# An Antibody Fv Against an HTH marR-Type Domain: Side-Chain Chemistry at the Interface

The site considered here sets a mixed chemical problem. Small and nonpolar target residues (alanine, glycine, leucine, cysteine) lie among acidic glutamates and several basic arginines and lysines. A binder has to fill space beside the former while offering suitable polar or charged partners to the latter, and a side chain that serves one neighbour may offend the next.

The target is an HTH marR-type domain-containing protein from Bacteroidales; proteins of the MarR family are typically DNA-binding regulators of transcription. The binder is an antibody Fv, a heavy-chain variable domain paired with a light-chain one. Structures and changes in binding alike are the output of computation; none has been measured.

Target sequence: MDNHCIHKVHAIFRAVIEFERALEDTFNMNINELMLLCMLANTESLLAGEIACEMGLTRSNASKVIAALERKGYLKRQTCKHDSRCQRCSITENGRKQMEHINCKSFPTPPDLAAIIAQE

Starting binder, which serves as the first parent: VH: EVQLVESGGGLVQPGGSLRLSCAASGYTEDVASMNWVRQAPGKGLEWVGMIYYSSDTTRYNQKFKDRFTISVDKSKNTLYLQMNSLRAEDTAVYYCARGTDDGLDLLFDYWGQGTLVTVSS VL: DIQMTQSPSSLSASVGDRVTITCRASKTVYDRLAWYQQKPGKAPKLLIYSADTLQSGVPSRFSGSGSGTDFTLTISSLQPEDFATYYCQQHYRGLYTFGQGTKVEIK

Co-folded model of the target and the binder:
């Protein structure tokens, strides 16, 4: 990795840190919670194992993210009819409202992150 | 009772096309994905790709991305693998496997018997 | 792409022996690892998932351990029916890779 690449990586790292700080300050969510909420808003529901594997989270981290959204009232769980191990996660009405706030108008992209994404 | 039955294998010439089917029976509530896995004669297992049931998202082994397409007909509970531009090295037994959700992980706990595809002049 | 390397490629052992097969990932797969047994002419059979969880109906002589990049399948007392080829499989972030396999032969 040359000196130019290191500078770019560090800039991206700082922009992501600023983005997560703003997300926490404004919506009390971290990036993984935002990603899960986004996934659920785009589908009717997802299985917990599907969430954990697709997001590339450890089982422990996936459990924490799911539990955090459930505790905040953005996600509800239902045990599958034929398999007590199986958990289906669905977005709630409050979760959809929260996603609308984040998507549209109430959460701007941090300038440093927007500049880096635009450079490609 | 969960059962998977592949069909559609056979002899095909290089450059040809073939569509494989995997008929699934049993309940599907805990199915996260359906997968294709192949095994060339005397060789190991190779994941071809999958489709997620909830999102209809497909994922492929990069090796096959341009030539193979996975789809599902949920009304028939049938998984398909469309294979195009076939080569001799695609000769293999093709298995379907069910990606079952156990809460926080996915398991290939049910497999079909496999269907043989032979690509030869 | 994550590469999975199994060791050994083959082994011979006697009934009653402790057999150990290792699997190494080129980068961390956390606990997203499964082990399969395959006998000639048959589909693979799931033995272990989530690195160390025994599948229902699998004899307790089979066990798995490891996390991250290094994983082990152990057969504590080899039985005649354990003659087979064994595969590890990672599935981190929805992409699947099998190891090349380990053939276990009974002396």
């Amino acid at each position: 990795m040359d000196n130019h690449c290191i500078h770019k990586v560090h800039a991206i790292f700082r922009a992501v840190i600023e983005f997560e700080r703003a997300l926490e300050d404004t919506f009390n969510m971290n990036i993984n919670e935002l990603m899960l909420l986004c996934m659920l808003a785009n589908t009717e529901s997802l299985l917990a194992g599907e969430i954990a594997c697709e997001m590339g989270l450890t089982r422990s981290n996936a459990s924490k993210v799911i539990a955090a959204l459930e505790r905040k009232g953005y996600l509800k769980r239902q045990t599958c009819k034929h398999d007590s191990r199986c958990q289906r996660c669905s977005i709630t009405e409050n979760g959809r409202k929260q996603m609308e706030h984040i998507n549209c108008k109430s959460f701007p992209t941090p300038p440093d992150l927007a500049a880096i994404i635009a450079q490609e | 009772e969960v059962q998977l039955v592949e069909s559609g294998g056979g002899l095909v010439q290089p450059g040809g096309s073939l569509r494989l089917s995997c008929a699934a029976s049993g309940y599907t509530e805990d199915v996260a994905s359906m997968n294709w896995v192949r095994q060339a004669p005397g060789k190991g297992l190779e994941w071809v790709g999958m489709i997620y049931y909830s999102s209809d998202t497909t994922r492929y082994n990069q090796k096959f991305k341009d030539r193979f397409t996975i789809s599902v007909d949920k009304s028939k509970n049938t998984l398909y693998l469309q294979m195009n531009s076939l080569r001799a090295e695609d000769t293999a037994v093709y298995y379907c496997a069910r990606g079952t959700d156990d809460g926080l992980d996915l398991l290939f706990d049910y497999w079909g018997q496999g269907t043989l595809v032979t690509v030869s002049s | 792409d994550i590469q999975m390397t199994q060791s050994p490629s083959s082994l011979s052992a006697s009934v009653g022996d402790r057999v150990t097969i290792t699997c190494r990932a080129s980068k961390t797969v956390y606990d997203r690892l499964a082990w399969y047994q395959q006998k000639p002419g048959k589909a693979p059979k799931l033995l272990i998932y989530s690195a160390d969880t025994l599948q229902s109906g699998v004899p307790s002589r089979f066990s798995g351990s490891g996390s991250g990049t290094d994983f082990t399948l152990t057969i504590s007392s080899l039985q005649p029916e354990d003659f087979a080829t064994y595969y590890c499989q990672q599935h981190y972030r929805g992409l699947y890779t099998f190891g090349q396999g380990t053939k276990v032969e009974i002396k």

Residues are numbered sequentially along each chain as shown, not by an antibody numbering scheme. Each round compares one substitution with the current parent, the best design so far.

## 1. Heavy-chain p.Leu106Ser

Leu106 sits in CDR-H3, where its side chain rests against target Gly49 and Cys53. The substitution replaces this greasy side chain with a short, polar one.

Predicted affinity is much lower, and the parent is unchanged. The model finds no reliable placement for the serine variant, so its contacts cannot be read. A likely reason is that serine is too small and too polar to replace leucine's nonpolar contact.

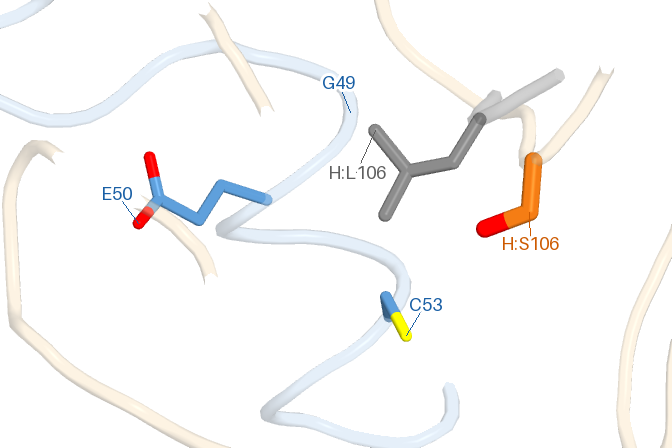
Close-up of heavy-chain p.Leu106Ser, with the old side chain in gray, the new one in orange, and target residues Glu50, Gly49 and Cys53 in blue. Only one of the repeated predictions is pictured each time, with dashes for its possible hydrogen bonds; the text counts only contacts that most of the models share.

## 2. Heavy-chain p.Tyr52Phe

Tyr52, in CDR-H2, lies against target Glu50 and Glu54 and hydrogen-bonds to Glu54. Phenylalanine keeps the aromatic ring but lacks the hydroxyl group.

The variant is predicted to bind better and becomes the parent. Phe52 now contacts Cys53 and Glu54. Nearby, the Ser54 backbone gains a hydrogen bond to Glu50, while Ser55 and Thr57 each gain one to Glu54. In exchange, heavy-chain Arg59 loses its salt bridge with Glu54, and light-chain Arg32 loses its packing against Ala52 and Cys53. The nonpolar ring probably suits Cys53 better, with the neighbouring residues taking over the polar contact to Glu54.

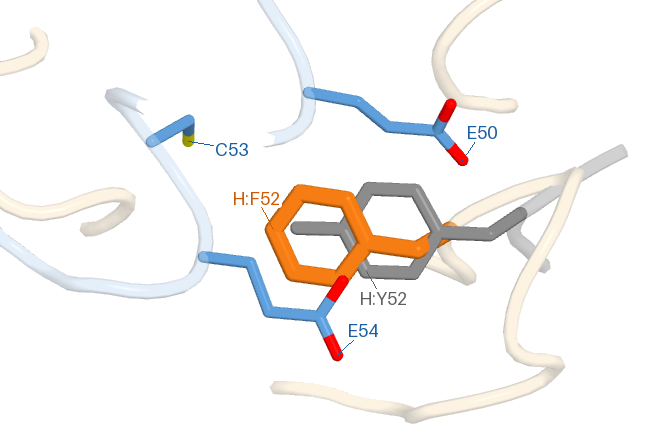
Close-up of heavy-chain p.Tyr52Phe with target residues Glu50, Cys53 and Glu54.

## 3. Heavy-chain p.Asp101Tyr

Asp101 is a CDR-H3 residue. In the parent it contacts target Leu47 and Cys86, and its side chain hydrogen-bonds to the backbone of Gly49 and Gln87. Tyrosine is much larger, aromatic and uncharged.

This substitution is predicted to impair binding severely, so the parent stays. No trustworthy pose emerges for Tyr101. The added bulk is a plausible cause, since a compact side chain here is replaced by a far larger one.

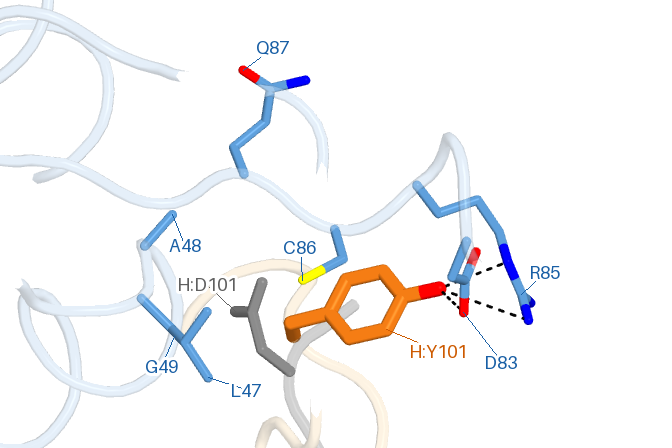
Close-up of heavy-chain p.Asp101Tyr with target residues Leu47, Ala48, Gly49, Asp83, Arg85, Cys86 and Gln87.

## 4. Heavy-chain p.Ser55Asn

Ser55, in CDR-H2, hydrogen-bonds to target Glu54. Asparagine is also polar and uncharged, but somewhat larger.

Predicted affinity is much lower, and the variant is set aside. Yet Asn55 keeps the hydrogen bond to Glu54. The changes appear elsewhere: CDR-H1 residue Glu29 loses its packing against Cys80 and its hydrogen bond to the backbone of Lys81, and Asp30 no longer lies near the like-charged Asp83, while Asp101 gains contact with Gly49. These shifts do not clearly account for so large a drop.

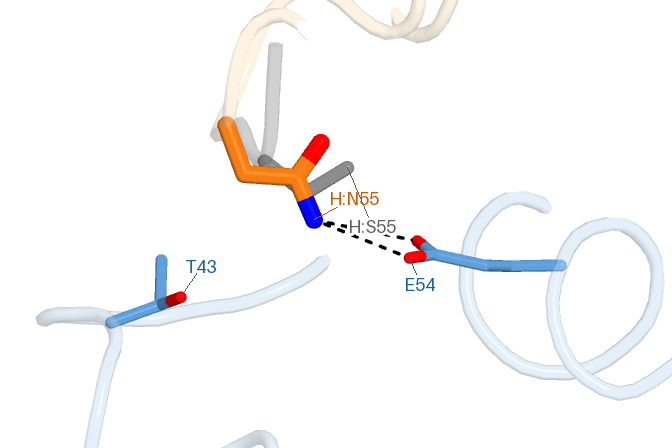
Close-up of heavy-chain p.Ser55Asn with target residues Thr43 and Glu54.

## 5. Heavy-chain p.Leu106Ile

This round returns to Leu106 in CDR-H3 and its contacts with target Gly49 and Cys53. Isoleucine has the same number of carbons as leucine, but branches closer to the backbone.

The substitution is predicted to improve binding and is carried forward, giving a parent with both Phe52 and Ile106. Ile106 touches the same two target residues, and the only listed loss is Glu29's packing against Lys81. The contacts therefore do not explain the gain; a better fit of the branched shape is possible, but remains a guess.

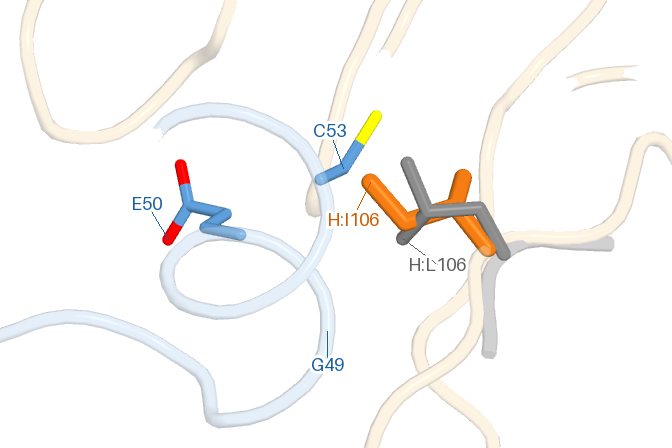
Close-up of heavy-chain p.Leu106Ile with target residues Gly49, Glu50 and Cys53.

## 6. Heavy-chain p.Ser54Asn

Ser54, in CDR-H2, touches target Leu46 and hydrogen-bonds to Glu50 through both its backbone and its side chain. Asparagine offers a longer polar side chain.

Predicted affinity is essentially unchanged, and the parent is retained. Asn54 preserves both hydrogen bonds and now packs against Glu50 instead of Leu46. Tyr27 gains a hydrogen bond to the backbone of His82, Phe52 packs on Glu50, and the Ser55 backbone hydrogen-bonds to Glu50. Both side chains are polar and satisfy Glu50, which may be why the exchange is nearly neutral; the extra contacts bring no clear predicted benefit.

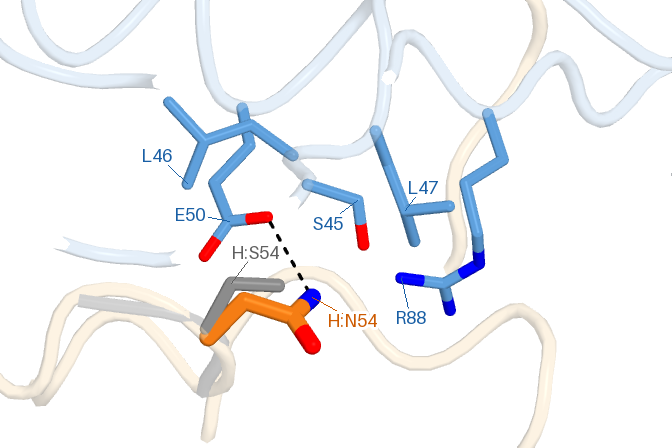
Close-up of heavy-chain p.Ser54Asn with target residues Ser45, Leu46, Leu47, Glu50 and Arg88.

## 7. Heavy-chain p.Phe52His

Phe52 in CDR-H2 lies against target Cys53 and Glu54. Histidine retains an aromatic ring, but a smaller and more polar one.

The histidine variant is predicted to bind worse, leaving the parent in place. His52 touches the same two residues, so the contact list alone does not reveal the cause. Its greater polarity may make it a poorer neighbour for Cys53 than phenylalanine.

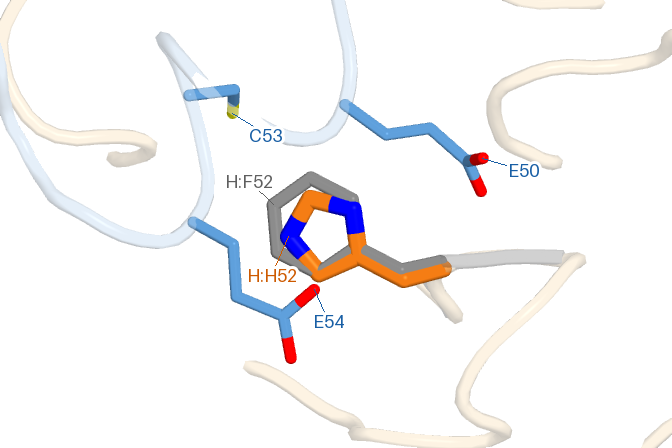
Close-up of heavy-chain p.Phe52His with target residues Glu50, Cys53 and Glu54.

## 8. Heavy-chain p.Gly103Ser

Gly103, in CDR-H3, has no side chain beyond hydrogen; its backbone hydrogen-bonds to the backbone of target Arg85. Serine adds a small polar group.

No meaningful change in predicted affinity follows, and the parent stands. Ser103 keeps the bond to Arg85 and gains a backbone hydrogen bond to Arg59. Meanwhile Leu104 loses contact with Ala62, and Asp105 loses its salt bridge with Arg59. These gains and losses may offset one another.

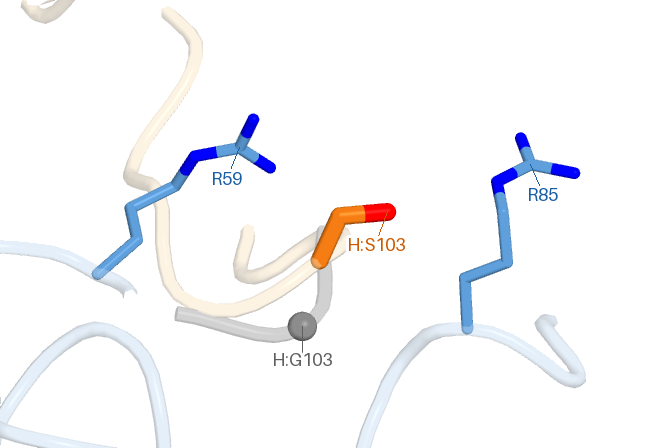
Close-up of heavy-chain p.Gly103Ser with target residues Arg59 and Arg85.

## 9. Heavy-chain p.Tyr27Phe

Tyr27, in CDR-H1, packs against target His82. Phenylalanine removes the hydroxyl and leaves the ring.

The two designs are predicted to bind about equally well, so the parent is kept. Phe27 holds no lasting contact with the target. The single contact lost was probably worth little to predicted binding.

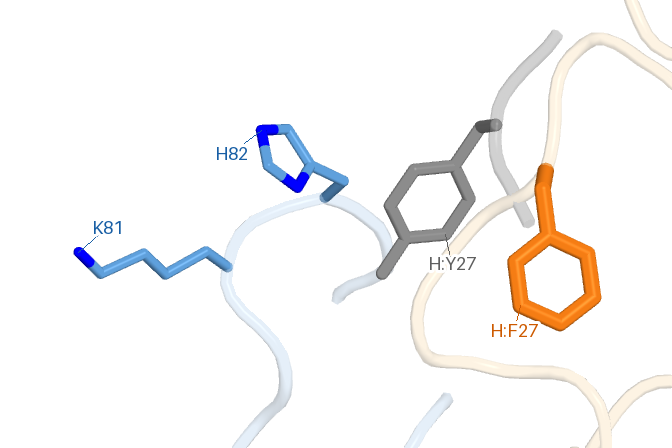
Close-up of heavy-chain p.Tyr27Phe with target residues Lys81 and His82.

## 10. Heavy-chain p.Tyr27Thr

The same CDR-H1 position is tested again, with Tyr27 still packing on target His82. Threonine removes the aromatic ring altogether and leaves a small polar side chain.

Again predicted affinity barely moves, and the parent does not change. Thr27 makes no persistent target contact, although neighbouring Glu29 regains its packing against Lys81. As with phenylalanine, the result suggests that contact with His82 contributes little.

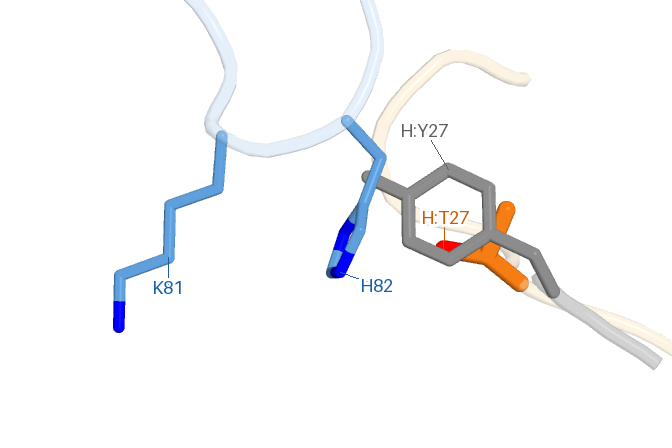
Close-up of heavy-chain p.Tyr27Thr with target residues Lys81 and His82.

## 11. Heavy-chain p.Phe52Ser

Here CDR-H2 residue Phe52, packed on target Cys53 and Glu54, gives way to a small polar side chain.

Serine is predicted to impair binding, and the substitution is not adopted. Ser52 hydrogen-bonds to Glu50 but no longer packs on Cys53 or Glu54. Arg59 of the heavy chain forms a salt bridge with Glu54, and Glu29 gains contacts with Lys81 and His82. Against this, Ser54 loses its backbone hydrogen bond to Glu50, and Ser55 and Thr57 lose theirs to Glu54. The new polar contacts probably do not make up for the missing nonpolar ring.

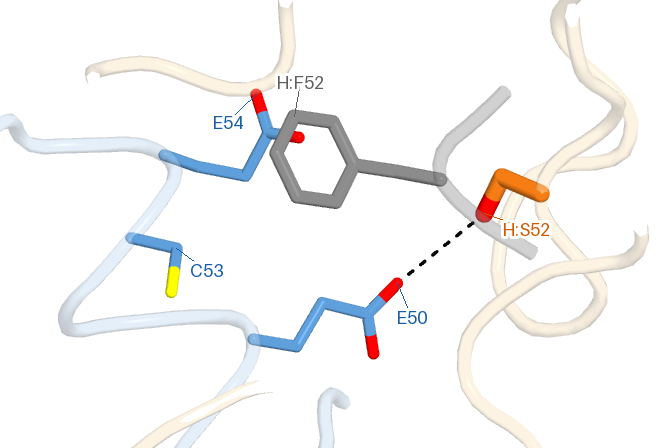
Close-up of heavy-chain p.Phe52Ser with target residues Glu50, Cys53 and Glu54.

## 12. Heavy-chain p.Leu107Trp

Leu107, in CDR-H3, makes only marginal contact with target Arg85. Tryptophan introduces a large aromatic side chain.

Predicted affinity stays about level, and the parent remains. Trp107 finds no stable partner on the target. Around it, Asp102 loses its packing on Arg85, Gly103 its backbone hydrogen bond to Arg85, and Leu104 its contact with Ala62. Why these losses carry no clear predicted penalty is not evident from the contacts.

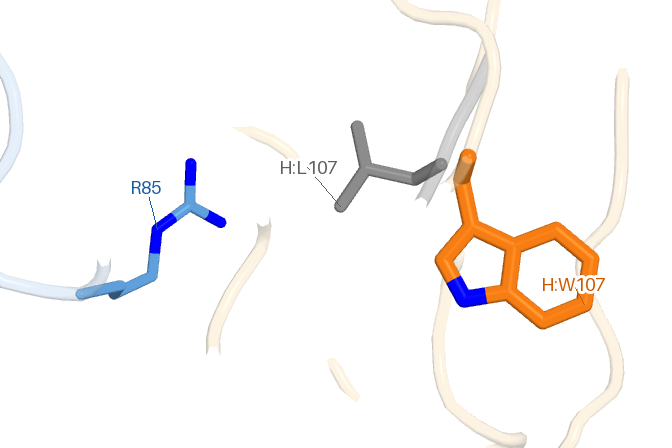
Close-up of heavy-chain p.Leu107Trp with target residue Arg85.

## 13. Heavy-chain p.Ile106Phe

Ile106 in CDR-H3 packs on target Gly49 and Cys53. Phenylalanine is also nonpolar, but larger and aromatic.

The variant is predicted to bind far worse, and the parent is unaltered. Phe106 actually touches more of the target, adding Glu50 to Gly49 and Cys53. Elsewhere, Asp101 loses its hydrogen bond to the Gln87 backbone, Leu104 its contact with Ala62, and light-chain Arg32 its hydrogen bond to the Leu57 backbone. The larger ring may be accommodated only at the expense of these surrounding contacts.

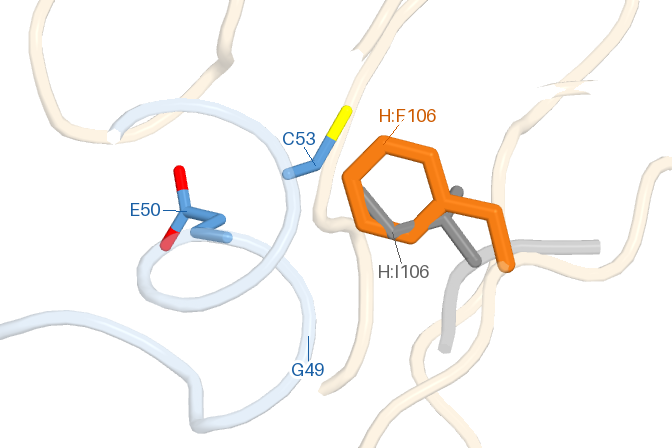
Close-up of heavy-chain p.Ile106Phe with target residues Gly49, Glu50 and Cys53.

## 14. Heavy-chain p.Ser55Arg

Ser55 in CDR-H2 hydrogen-bonds to target Glu54. Arginine brings a long, positively charged side chain to this acidic neighbour.

Predicted binding is much the same, so the parent holds. Arg55 forms a salt bridge with Glu54 and also packs against it, Met39, Thr43 and Leu46. Opposite charges suit each other here, but the larger set of contacts yields no clear predicted gain. Since arginine is bigger than asparagine, size alone cannot explain the poor result in round 4, which was tested in the earlier parent with Leu106.

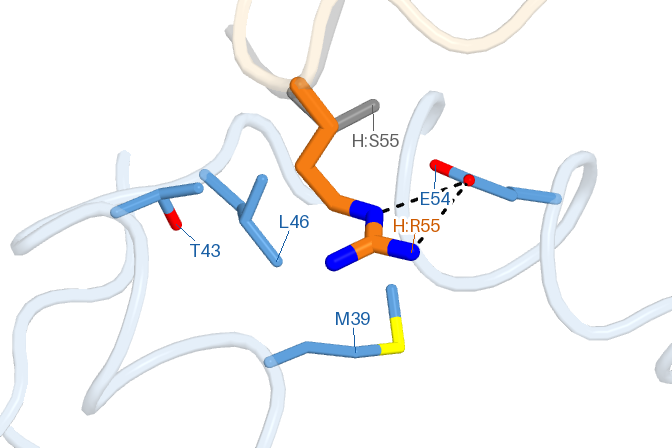
Close-up of heavy-chain p.Ser55Arg with target residues Met39, Thr43, Leu46 and Glu54.

## 15. Heavy-chain p.Asp101Val

Asp101 in CDR-H3 packs on target Leu47 and Cys86 while its side chain hydrogen-bonds to the backbone of Gly49 and Gln87. Valine is compact but nonpolar.

Predicted affinity is lower, and the parent keeps its aspartate. Val101 packs on Leu47, Gly49 and Cys86, and heavy-chain Arg59 gains packing on Glu54, but both side-chain hydrogen bonds at position 101 disappear. Valine's side chain cannot form them, which is the likely reason for the decline.

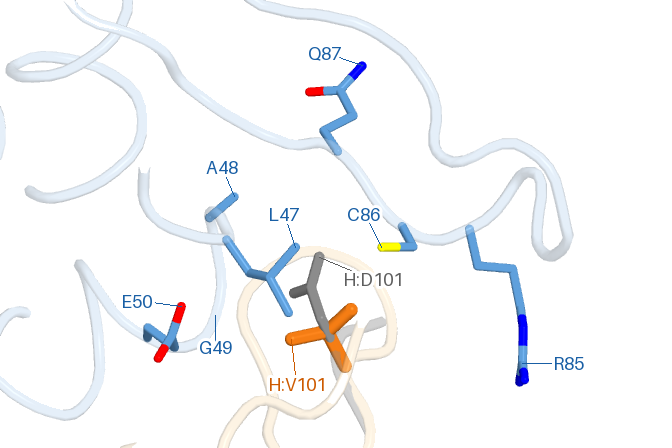
Close-up of heavy-chain p.Asp101Val with target residues Leu47, Ala48, Gly49, Glu50, Arg85, Cys86 and Gln87.

## 16. Light-chain p.Gly94Ile

Gly94, in CDR-L3 of the light chain, only grazes target Cys53. Isoleucine adds a sizeable nonpolar side chain.

This substitution is predicted to weaken binding, and the parent is not replaced. Ile94 does pack on Cys53, and heavy-chain Glu29 gains a hydrogen bond to His82. However, heavy-chain Asp105 loses its salt bridge with Arg59, light-chain Tyr30 its packing on Thr58, and light-chain Arg32 its hydrogen bond to the Leu57 backbone. The added bulk probably costs more in neighbouring contacts than it gains at Cys53.

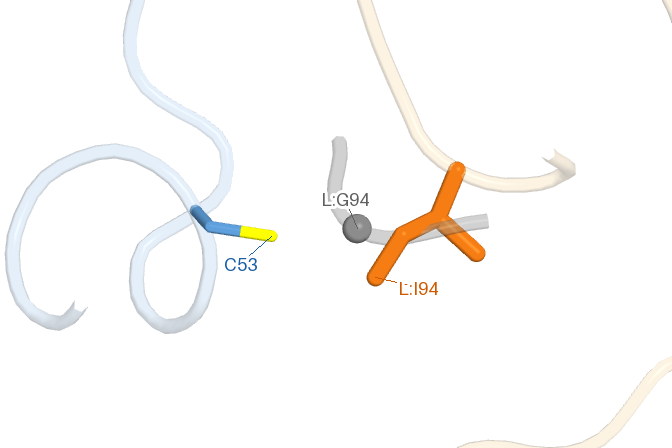
Close-up of light-chain p.Gly94Ile with target residue Cys53.

## The resulting design

The best design overall carries two heavy-chain substitutions, p.Tyr52Phe and p.Leu106Ile. Its predicted affinity is much higher than that of the starting binder, and the model is confident of its interface. Each substitution improved the prediction in its own round.

Final binder sequence: VH: EVQLVESGGGLVQPGGSLRLSCAASGYTEDVASMNWVRQAPGKGLEWVGMIFYSSDTTRYNQKFKDRFTISVDKSKNTLYLQMNSLRAEDTAVYYCARGTDDGLDILFDYWGQGTLVTVSS VL: DIQMTQSPSSLSASVGDRVTITCRASKTVYDRLAWYQQKPGKAPKLLIYSADTLQSGVPSRFSGSGSGTDFTLTISSLQPEDFATYYCQQHYRGLYTFGQGTKVEIK

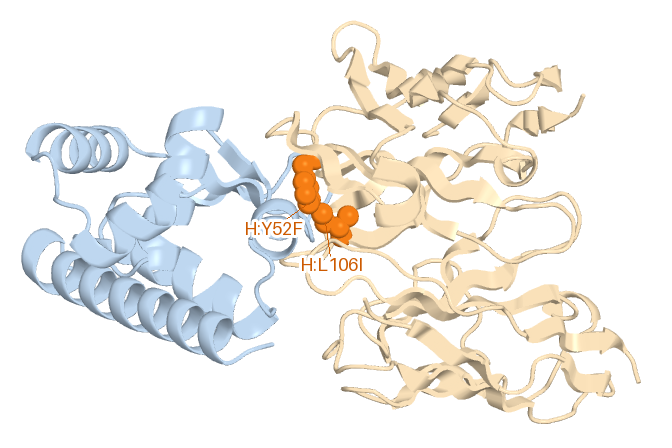
The whole final complex, with the target in pale blue, the binder in pale orange, and the side chains that differ from the start as orange spheres.

## What this target wants from a binder

The predictions favor a nonpolar, medium-sized side chain at heavy-chain position 106, beside target Gly49 and Cys53. Isoleucine is preferred to leucine, whereas small, polar serine and bulky phenylalanine both fare far worse. At heavy-chain position 52, near Cys53 and Glu54, phenylalanine is favored over tyrosine, histidine and serine: a nonpolar aromatic ring appears to matter more than an extra polar contact.

Heavy-chain position 101 favors aspartate, which is compact and can hydrogen-bond to the target backbone at Gly49 and Gln87. Valine fits the space but lacks that ability, and tyrosine is much larger; both are predicted to be worse.

Around acidic Glu50 and Glu54, polar partners are suitable. Position 54 tolerates serine or asparagine. Position 55 accepts serine or arginine, but asparagine is predicted to be harmful for reasons the contacts leave open. The basic residues Arg59, Arg85 and Arg88 are met in the final model by acidic side chains: heavy-chain Asp105 and light-chain Asp31 at Arg59, heavy-chain Asp102 at Arg85, and heavy-chain Asp30 at Arg88. These pairings make chemical sense, but none of the four aspartates was itself varied, so their importance is untested.

Heavy-chain positions 27, 103 and 107 appear permissive toward the few replacements tried. Light-chain position 94 favors glycine over isoleucine. The broader caution is that more contact is not automatically better: Phe106, Arg55 and Ile94 all touch more of the target than the residues they replace, yet none is predicted to improve binding. A new side chain is best judged by its own contacts together with those its neighbours keep or lose.